# A nanobody against a putative Bacteroidota endonuclease

The starting design is a nanobody with this sequence: QLQLVESGGGLVQAGGSLRLSCTASGSAVLMGWFRQGPGKEREFVASITVSSGSTYYVDSVKGRFTISRDNAKNTLYLQMNSLKSEDTAVYYCAAVRLVGGEPEPHWGKGTRVTVSS

Its target is a putative endonuclease from Bacteroidota: MSQYNFFTYILTNYNKTVLYTGVTNDLNQRLYEHYFGVAQGESFTSKYKCYYLIWFERHQFINHAIEREKEIKGWTREKKVKLIEQENPNWDFLNKEIMEWPPIFTD

The two are predicted to dock like this:
């Protein structure tokens, strides 16, 4: 059987003050959808400008990805920050690993 | 303000082809096509990065649809081949500008594509 790629992911705004947790079966497509303002959960991500990928986790099975997303959504910000910093301590925007052109903003 | 005007929609039989056009009034960094079928949410079809020309497609249209852009005319195209009834939708041209360094999406009004058997 072919590989199944399901992702739980966390987006942030440019100033890294707001976090959004999502799940998808195509992370590349989902990031484009967020940029165009039409992704699932877009009212939140468009309102708070959460376009920047800072953490993701691949799952073989969709139910594991969904369960993980629900778990993370229930966490405090402090616990989410700890998760992010275990693998991405510098809070680098990871969009370039997934898509060719990520927007990068300066103040 | 960025204006996007689509054209080229119409009625076509299954297996047929259509080419959609979208003329932009200004520059963008990312352009794409979305579609909304009857009773469905708007869904991503294809995108092109303006500076590099790199493209990305949803799986359901890979090998059948081709997105391209004419930089001189500031016009986005979607060549749709081997059309299926499932491709029936209003097709929207979309573009992203950077405003203050942040993405700002802009949308056309759409052009209708109907695929009949």
């Amino acid at each position: 059987m072919s590989q199944y790629n399901f992702f739980t992911y966390i987006l942030t705004n440019y100033n890294k003050t707001v976090l959004y947790t999502g799940v998808t079966n195509d992370l590349n497509q989902r990031l484009y959808e967020h940029y165009f303002g039409v992704a699932q959960g877009e009212s939140f991500t468009s309102k708070y400008k959460c376009y920047y990928l800072i953490w993701f986790e691949r799952h073989q099975f969709i139910n594991h990805a969904i369960e993980r997303e629900k778990e993370i959504k229930g966490w405090t910000r402090e616990k989410k920050v700890k998760l992010i910093e275990q693998e991405n301590p510098n809070w680098d925007f990871l969009n370039k690993e997934i898509m060719e052109w990520p927007p990068i903003f300066t103040d | 303000q960025l204006q996007l005007v689509e054209s080229g929609g119409g009625l076509v039989q299954a297996g047929g082809s259509l080419r959609l056009s979208c003329t932009a009034s200004g520059s963008a960094v990312l352009m794409g096509w979305f579609r909304q079928g009857p009773g469905k949410e708007r869904e991503f079809v294809a995108s092109i990065t303006v500076s590099s020309g790199s493209t990305y497609y949803v799986d359901s249209v890979k090998g059948r649809f081709t997105i391209s852009r004419d930089n001189a005319k500031n016009t986005l195209y979607l060549q749709m081949n081997s059309l299926k009834s499932e491709d029936t939708a209003v097709y929207y041209c979309a573009a992203v500008r950077l405003v203050g360094g942040e993405p700002e999406p802009h949308w056309g009004k759409g052009t209708r594509v109907t695929v009949s058997s």

Residues are numbered sequentially along each chain, without an antibody numbering scheme. All structures are computed, and every verdict on binding comes from a prediction about the interface, not a measurement.

The nanobody sits against a helical stretch of the target. Binder L30, F34, A94, V96, P105 and W107 surround target F36, while binder F44, S47 and Y56 meet target Y32. Binder V29 and T49 rest on target loop residue W101, and binder E102 forms a salt bridge with target K49. All substitutions below are in the binder.

## The helical face around target F36

Problem: What does A94V do at the base of CDR3?

Solution: It is predicted to be severely damaging. Alanine lies against target F36, whereas the valine mutant cannot be placed reliably. There is probably no room for two more methyl groups.

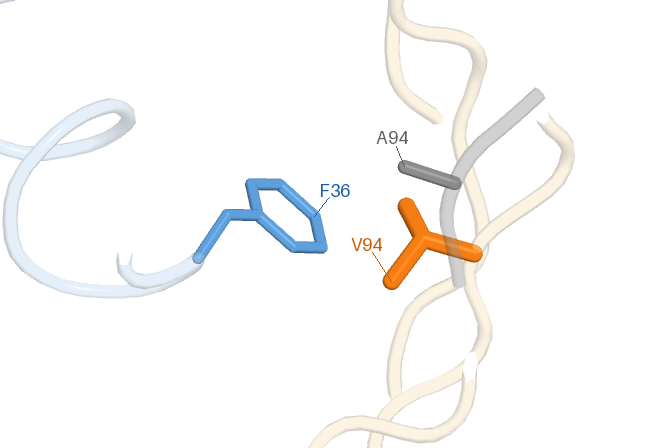
A94V beside target F36, with the old side chain gray, the new one orange and target residues blue. Each close-up shows one of several predicted models, with close polar atoms joined by dashes; some don't hold up in repeat predictions, and the text doesn't count them.

Problem: How does L30I/T49A/S54F/P103T fare?

Solution: The prediction is very damaging. Originally, L30 contacts target Y32, Y35 and F36, T49 meets target W101, S54 grazes target E100, and P103 rests on target Y51 and F105. No convincing complex remains, and no single substitution can be blamed.

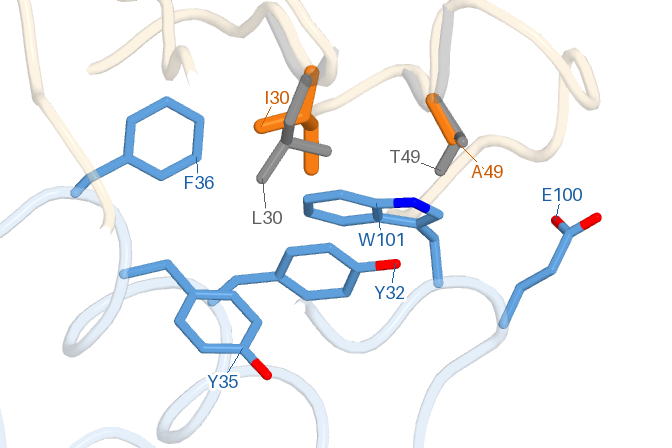
L30I and T49A overlaid on the earlier pose, with target Y32, Y35, F36 and W101.

Problem: What about G32Q/S54T/A94V/V96S?

Solution: This set is also predicted to be highly damaging. G32, A94 and V96 all border target F36, and the mutant's placement becomes uncertain. A94V alone could account for that, so the other substitutions cannot be judged.

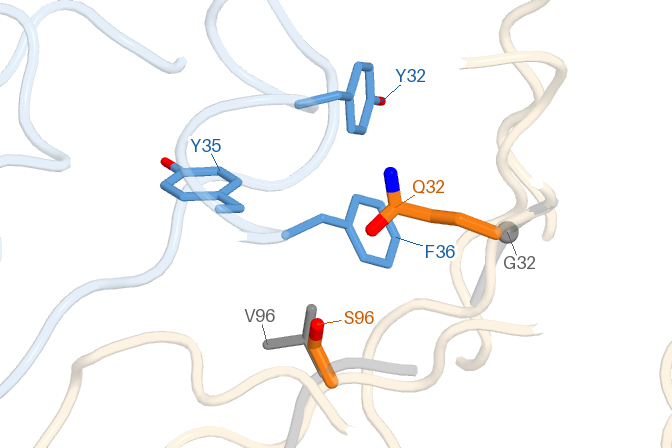
G32Q and V96S overlaid on the earlier pose, with target Y32, Y35 and F36.

## The target's loops and neighboring helix

Problem: What follows from S54D in CDR2?

Solution: It is predicted to be tolerated, and the starting design is retained. Serine only brushes target E100. Aspartate gains contact with target W101 but brings a like charge near that glutamate, effects that may cancel.

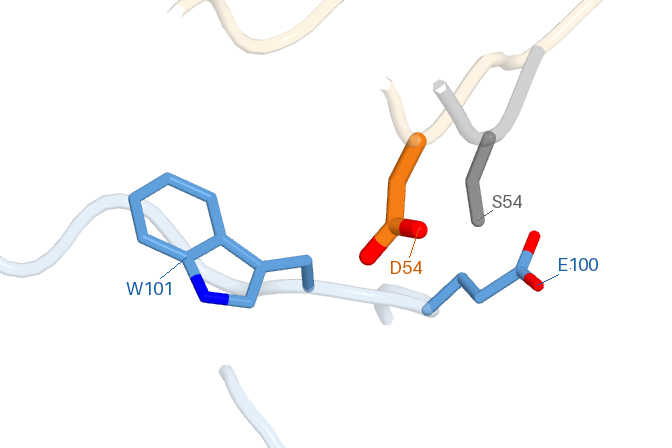
S54D with target E100 and W101.

Problem: How does T49I compare?

Solution: It is predicted to be advantageous and becomes the working design. Threonine rests on target W101, while isoleucine lies against target E100. Its larger nonpolar surface may suit this loop, although some contacts with target Y32 and F105 disappear elsewhere.

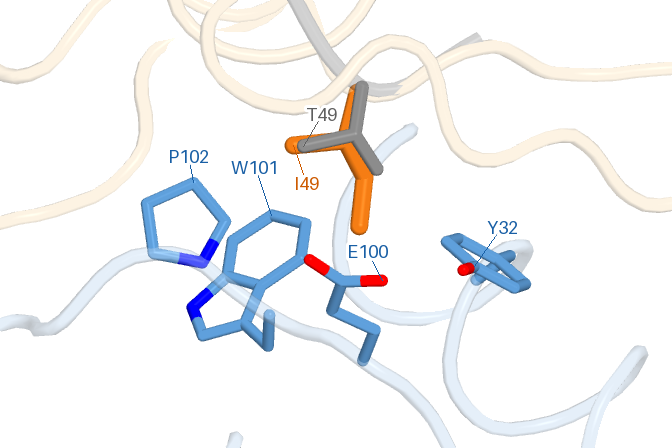
T49I with target Y32, E100, W101 and P102.

Problem: What does L30I/V96A/G100R/E102R do to this working design?

Solution: The modelled effect is strongly damaging, with no dependable pose. Beforehand, L30 and V96 contact target F36, G100 skims target F105, and E102 meets target K49. Altered packing and added positive charge could both contribute.

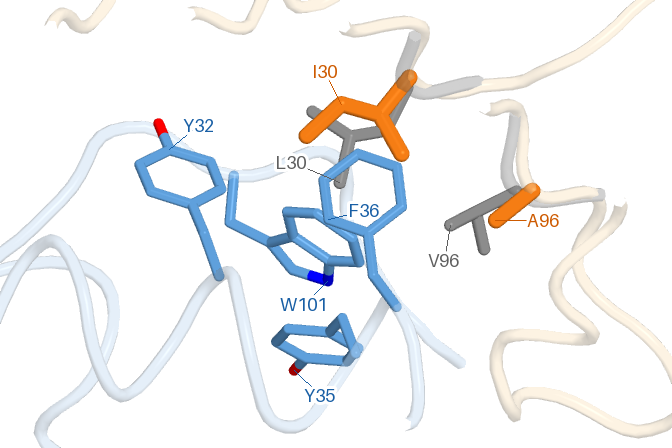
L30I and V96A overlaid on the earlier pose, with target Y32, Y35, F36 and W101.

Problem: What is the effect of S54I?

Solution: It is predicted to be damaging. In the working design, binder S52 and S54 both hydrogen-bond to target E100. Isoleucine touches that glutamate but lacks a hydroxyl, and the loss of both bonds probably explains the result.

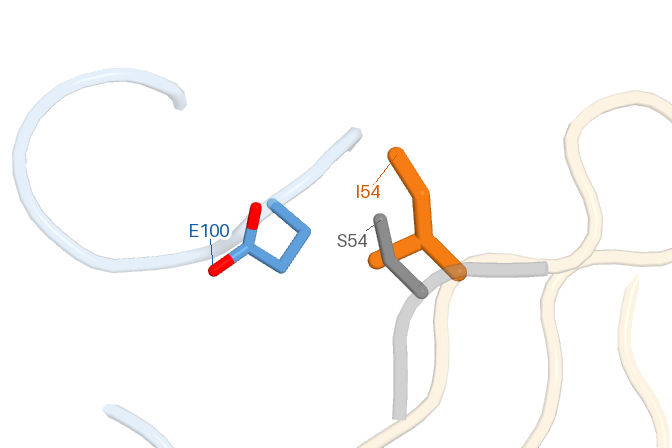
S54I beside target E100.

Problem: How does P105V in CDR3 turn out?

Solution: Severe damage is predicted. Proline sits against target F36, and with valine the docking is uncertain. The proline ring may supply both a close fit and a backbone restraint.

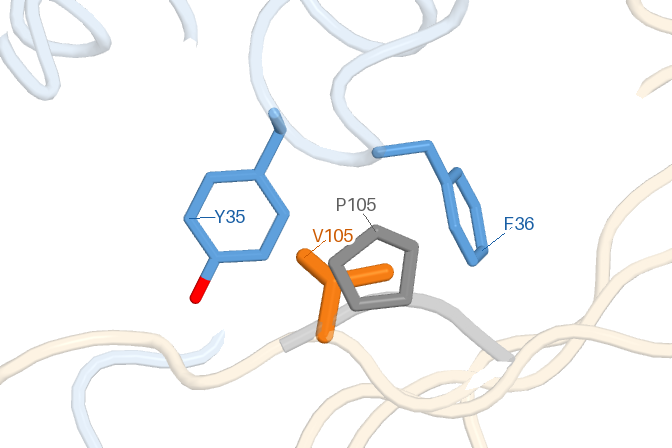
P105V with target Y35 and F36.

Problem: What happens with E102R alone?

Solution: This is predicted to be very damaging. Glutamate lies against target K49, while the arginine mutant finds no reliable placement. Repulsion from the lysine is plausible, as is crowding by the longer side chain.

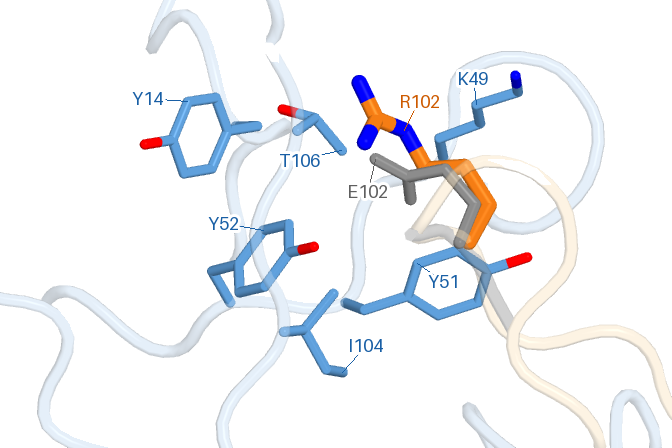
E102R overlaid on the earlier pose, with target residues including K49, Y51 and Y52.

## Around target Y32 and W101

Problem: What comes of Y56I, just after CDR2?

Solution: The substitution is predicted to be advantageous and is kept. Tyrosine hydrogen-bonds to target D26 and contacts target N28, Q29 and Y32. Isoleucine retains only the last of these. Elsewhere, binder I49 gains target Y32, binder W107 gains target F36, and binder E102 hydrogen-bonds to target Y52. The smaller side chain may let the whole nanobody settle better.

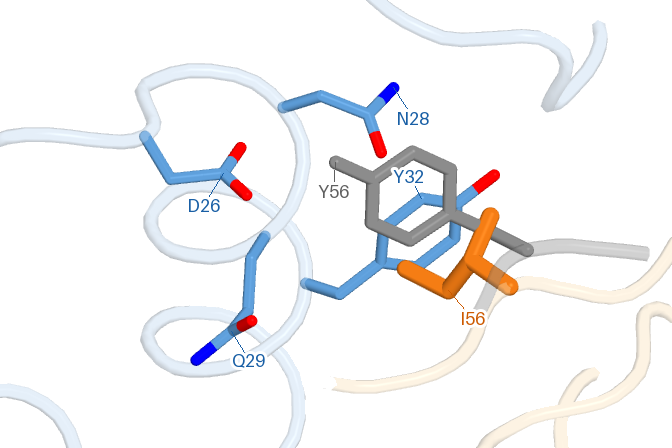
Y56I with target D26, N28, Q29 and Y32.

Problem: How does A28S/V29D/R97Q/G100D fare across CDR1 and CDR3?

Solution: Predicted to be advantageous, all four join the working design. D29 rests against target W101, which valine only grazed, and binder L98 now reaches that ring too. Position 100 trades a glancing contact with target D107 for others with target I104, F105 and T106. Positions 28 and 97 have no consistent partner before or after, and binder E102 loses its packing against target K49. Better coverage of the tryptophan may help, but no substitution is isolated.

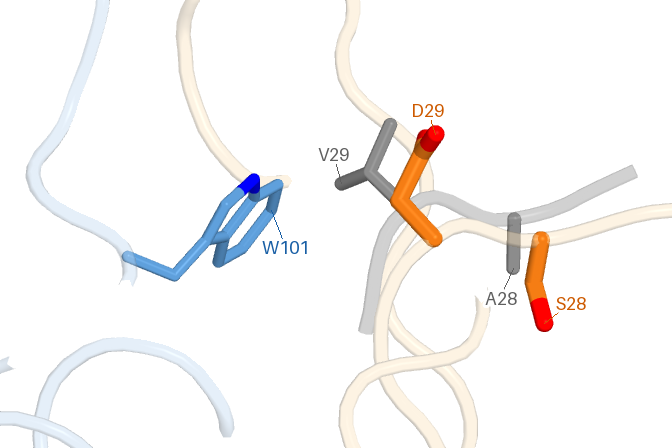
V29D and A28S with target W101.

## The central patch and its rim

Problem: What does A94M do?

Solution: It is predicted to be highly damaging. Alanine fits against target F36, but methionine leaves no trustworthy pose. Together with the valine mutant, this suggests a tight size limit.

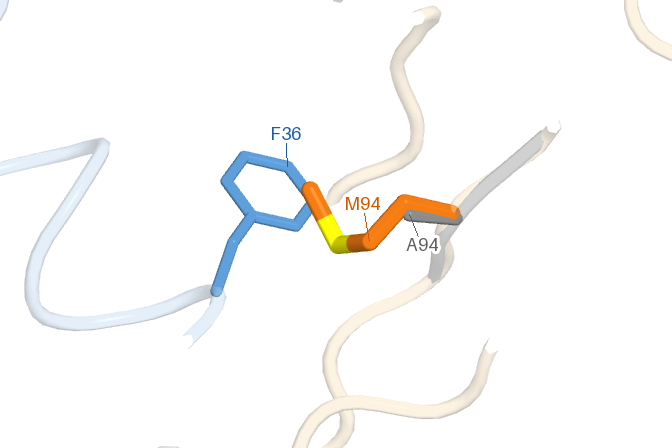
A94M overlaid on the earlier pose, beside target F36.

Problem: And S54K?

Solution: The computed effect is damaging. Lysine touches target E100 without serine's hydrogen bond. Binder W107 also loses its bond to the backbone of target F36, though binder E102 regains target K49. An opposite charge apparently does not replace a well-placed hydroxyl.

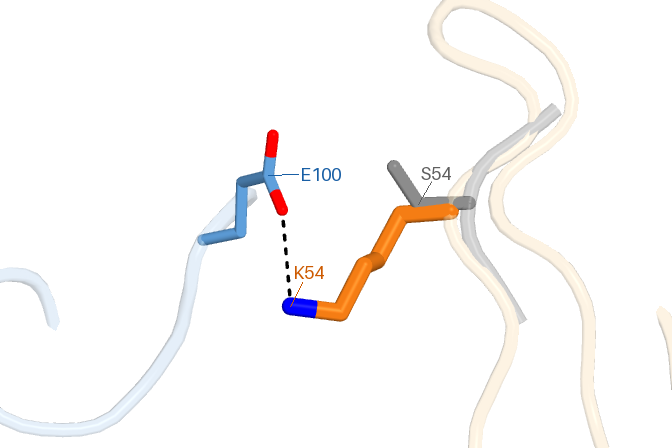
S54K beside target E100.

Problem: What happens on restoring tyrosine with I56Y?

Solution: The reversal is predicted to be strongly damaging. Tyrosine recovers target D26, N28 and Q29 but lacks isoleucine's contact with target Y32, and binder S47 parts from target F36. Seating on these aromatics seems to matter more than the extra polar contacts.

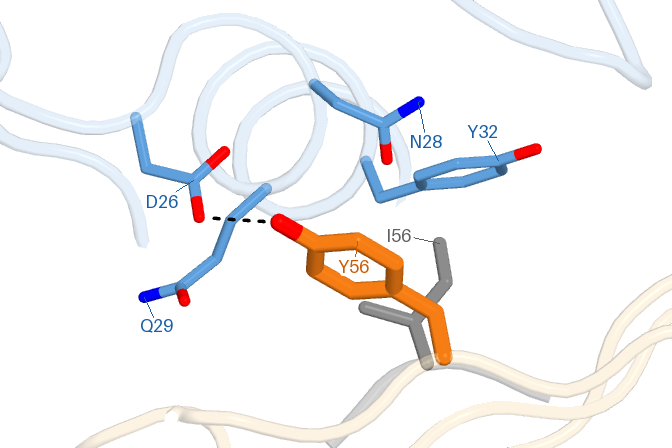
I56Y with target D26, N28, Q29 and Y32.

Problem: How does D29V/Q97R/D100N/P103L compare?

Solution: Heavy damage is predicted. Leucine keeps proline's contacts with target Y35 and Y51, but binder positions 29, 30 and 98 all lose target W101. Position 100 loses its light contacts, and binder E102 its bond to target Y52. Uncovering the tryptophan may contribute, though the substitutions cannot be separated.

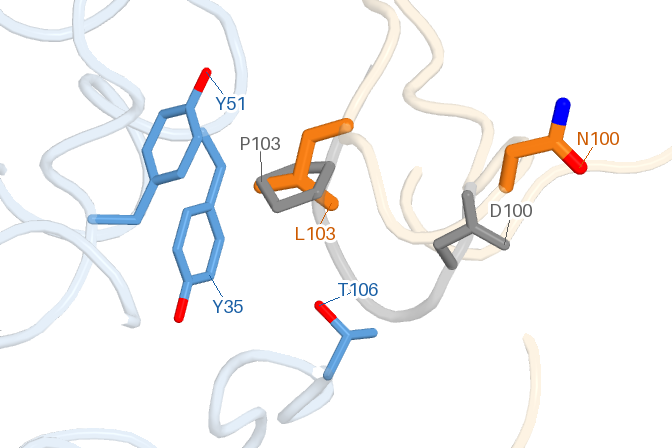
P103L and D100N with target Y35, Y51 and T106.

Problem: What about D29V/I56Y/D100N/E104D?

Solution: This mutant is predicted to be damaging. Position 29 shifts from target W101 to target P103, and binder I49 and L98 also leave the tryptophan. Y56 bonds to target D26 while keeping target Y32, perhaps why the cost is smaller than for I56Y alone. Neither N100 nor D104 has a steady partner.

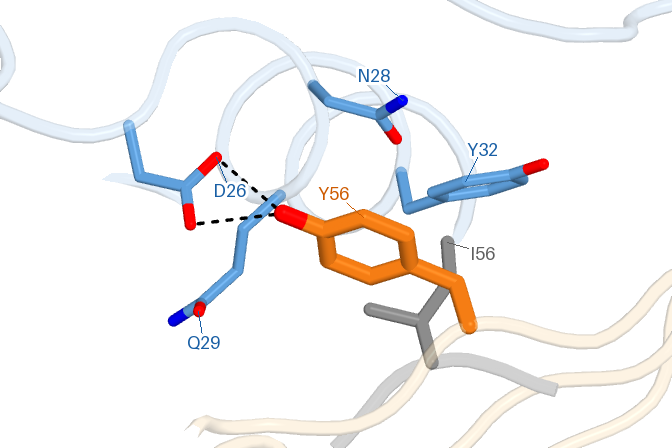
I56Y in the combined mutant, with target D26, N28, Q29 and Y32.

Problem: What is the effect of M31S, at the end of CDR1?

Solution: It is predicted to be severely damaging, leaving no reliable complex. Methionine only brushes target F36, so the contacts do not explain this. It may support the nanobody's own fold.

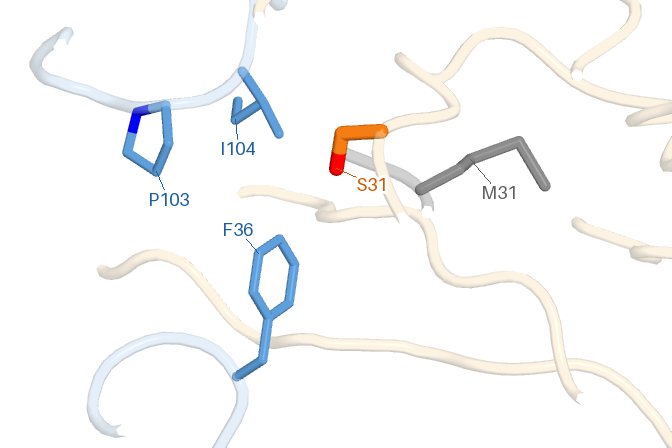
M31S with target F36, P103 and I104.

Problem: How does P105M fare?

Solution: The prediction is very damaging. Proline's contact with target F36 gives way to an uncertain pose. Flexible methionine does no better than branched valine, suggesting that proline's particular shape matters.

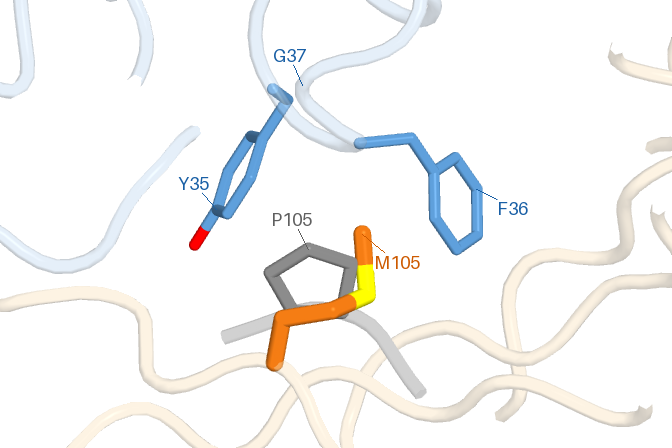
P105M with target Y35, F36 and G37.

## The whole interface

The best design carries A28S/V29D/T49I/Y56I/R97Q/G100D. Its predicted binding is far better than the starting design's, and its interface is modelled with moderate confidence.

Its sequence is: QLQLVESGGGLVQAGGSLRLSCTASGSSDLMGWFRQGPGKEREFVASIIVSSGSTIYVDSVKGRFTISRDNAKNTLYLQMNSLKSEDTAVYYCAAVQLVDGEPEPHWGKGTRVTVSS

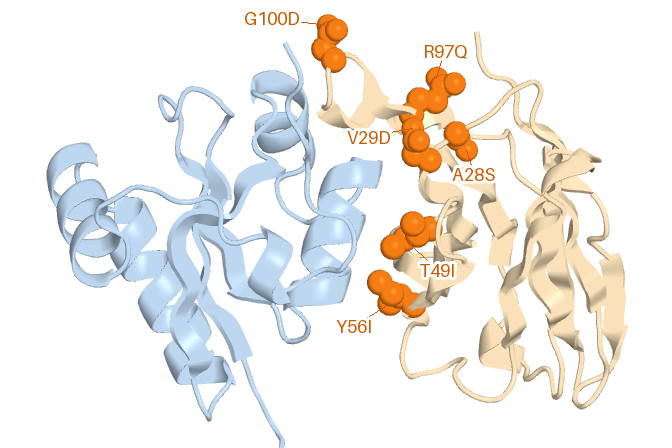
The final complex, with the target pale blue, the binder pale orange and side chains that differ from the start as orange spheres.

The predictions favor a close, largely nonpolar enclosure for target F36, built from binder L30, F34, V96 and W107, with small alanine at 94 and proline at 105. Methionine is preferred to serine at nearby position 31. On the flanks, they favor isoleucine at 56 against target Y32 and at 49 against target E100 and W101. Binder D29 and L98 help cover that tryptophan, though the support for aspartate comes only from combined substitutions.

The favored polar partners are binder S52 and S54 for target E100, and binder E102 for target Y52. The predictions argue against extra bulk at binder position 94, replacing proline at 105, arginine at 102, tyrosine at 56, and side chains at 54 that give up its hydrogen bond.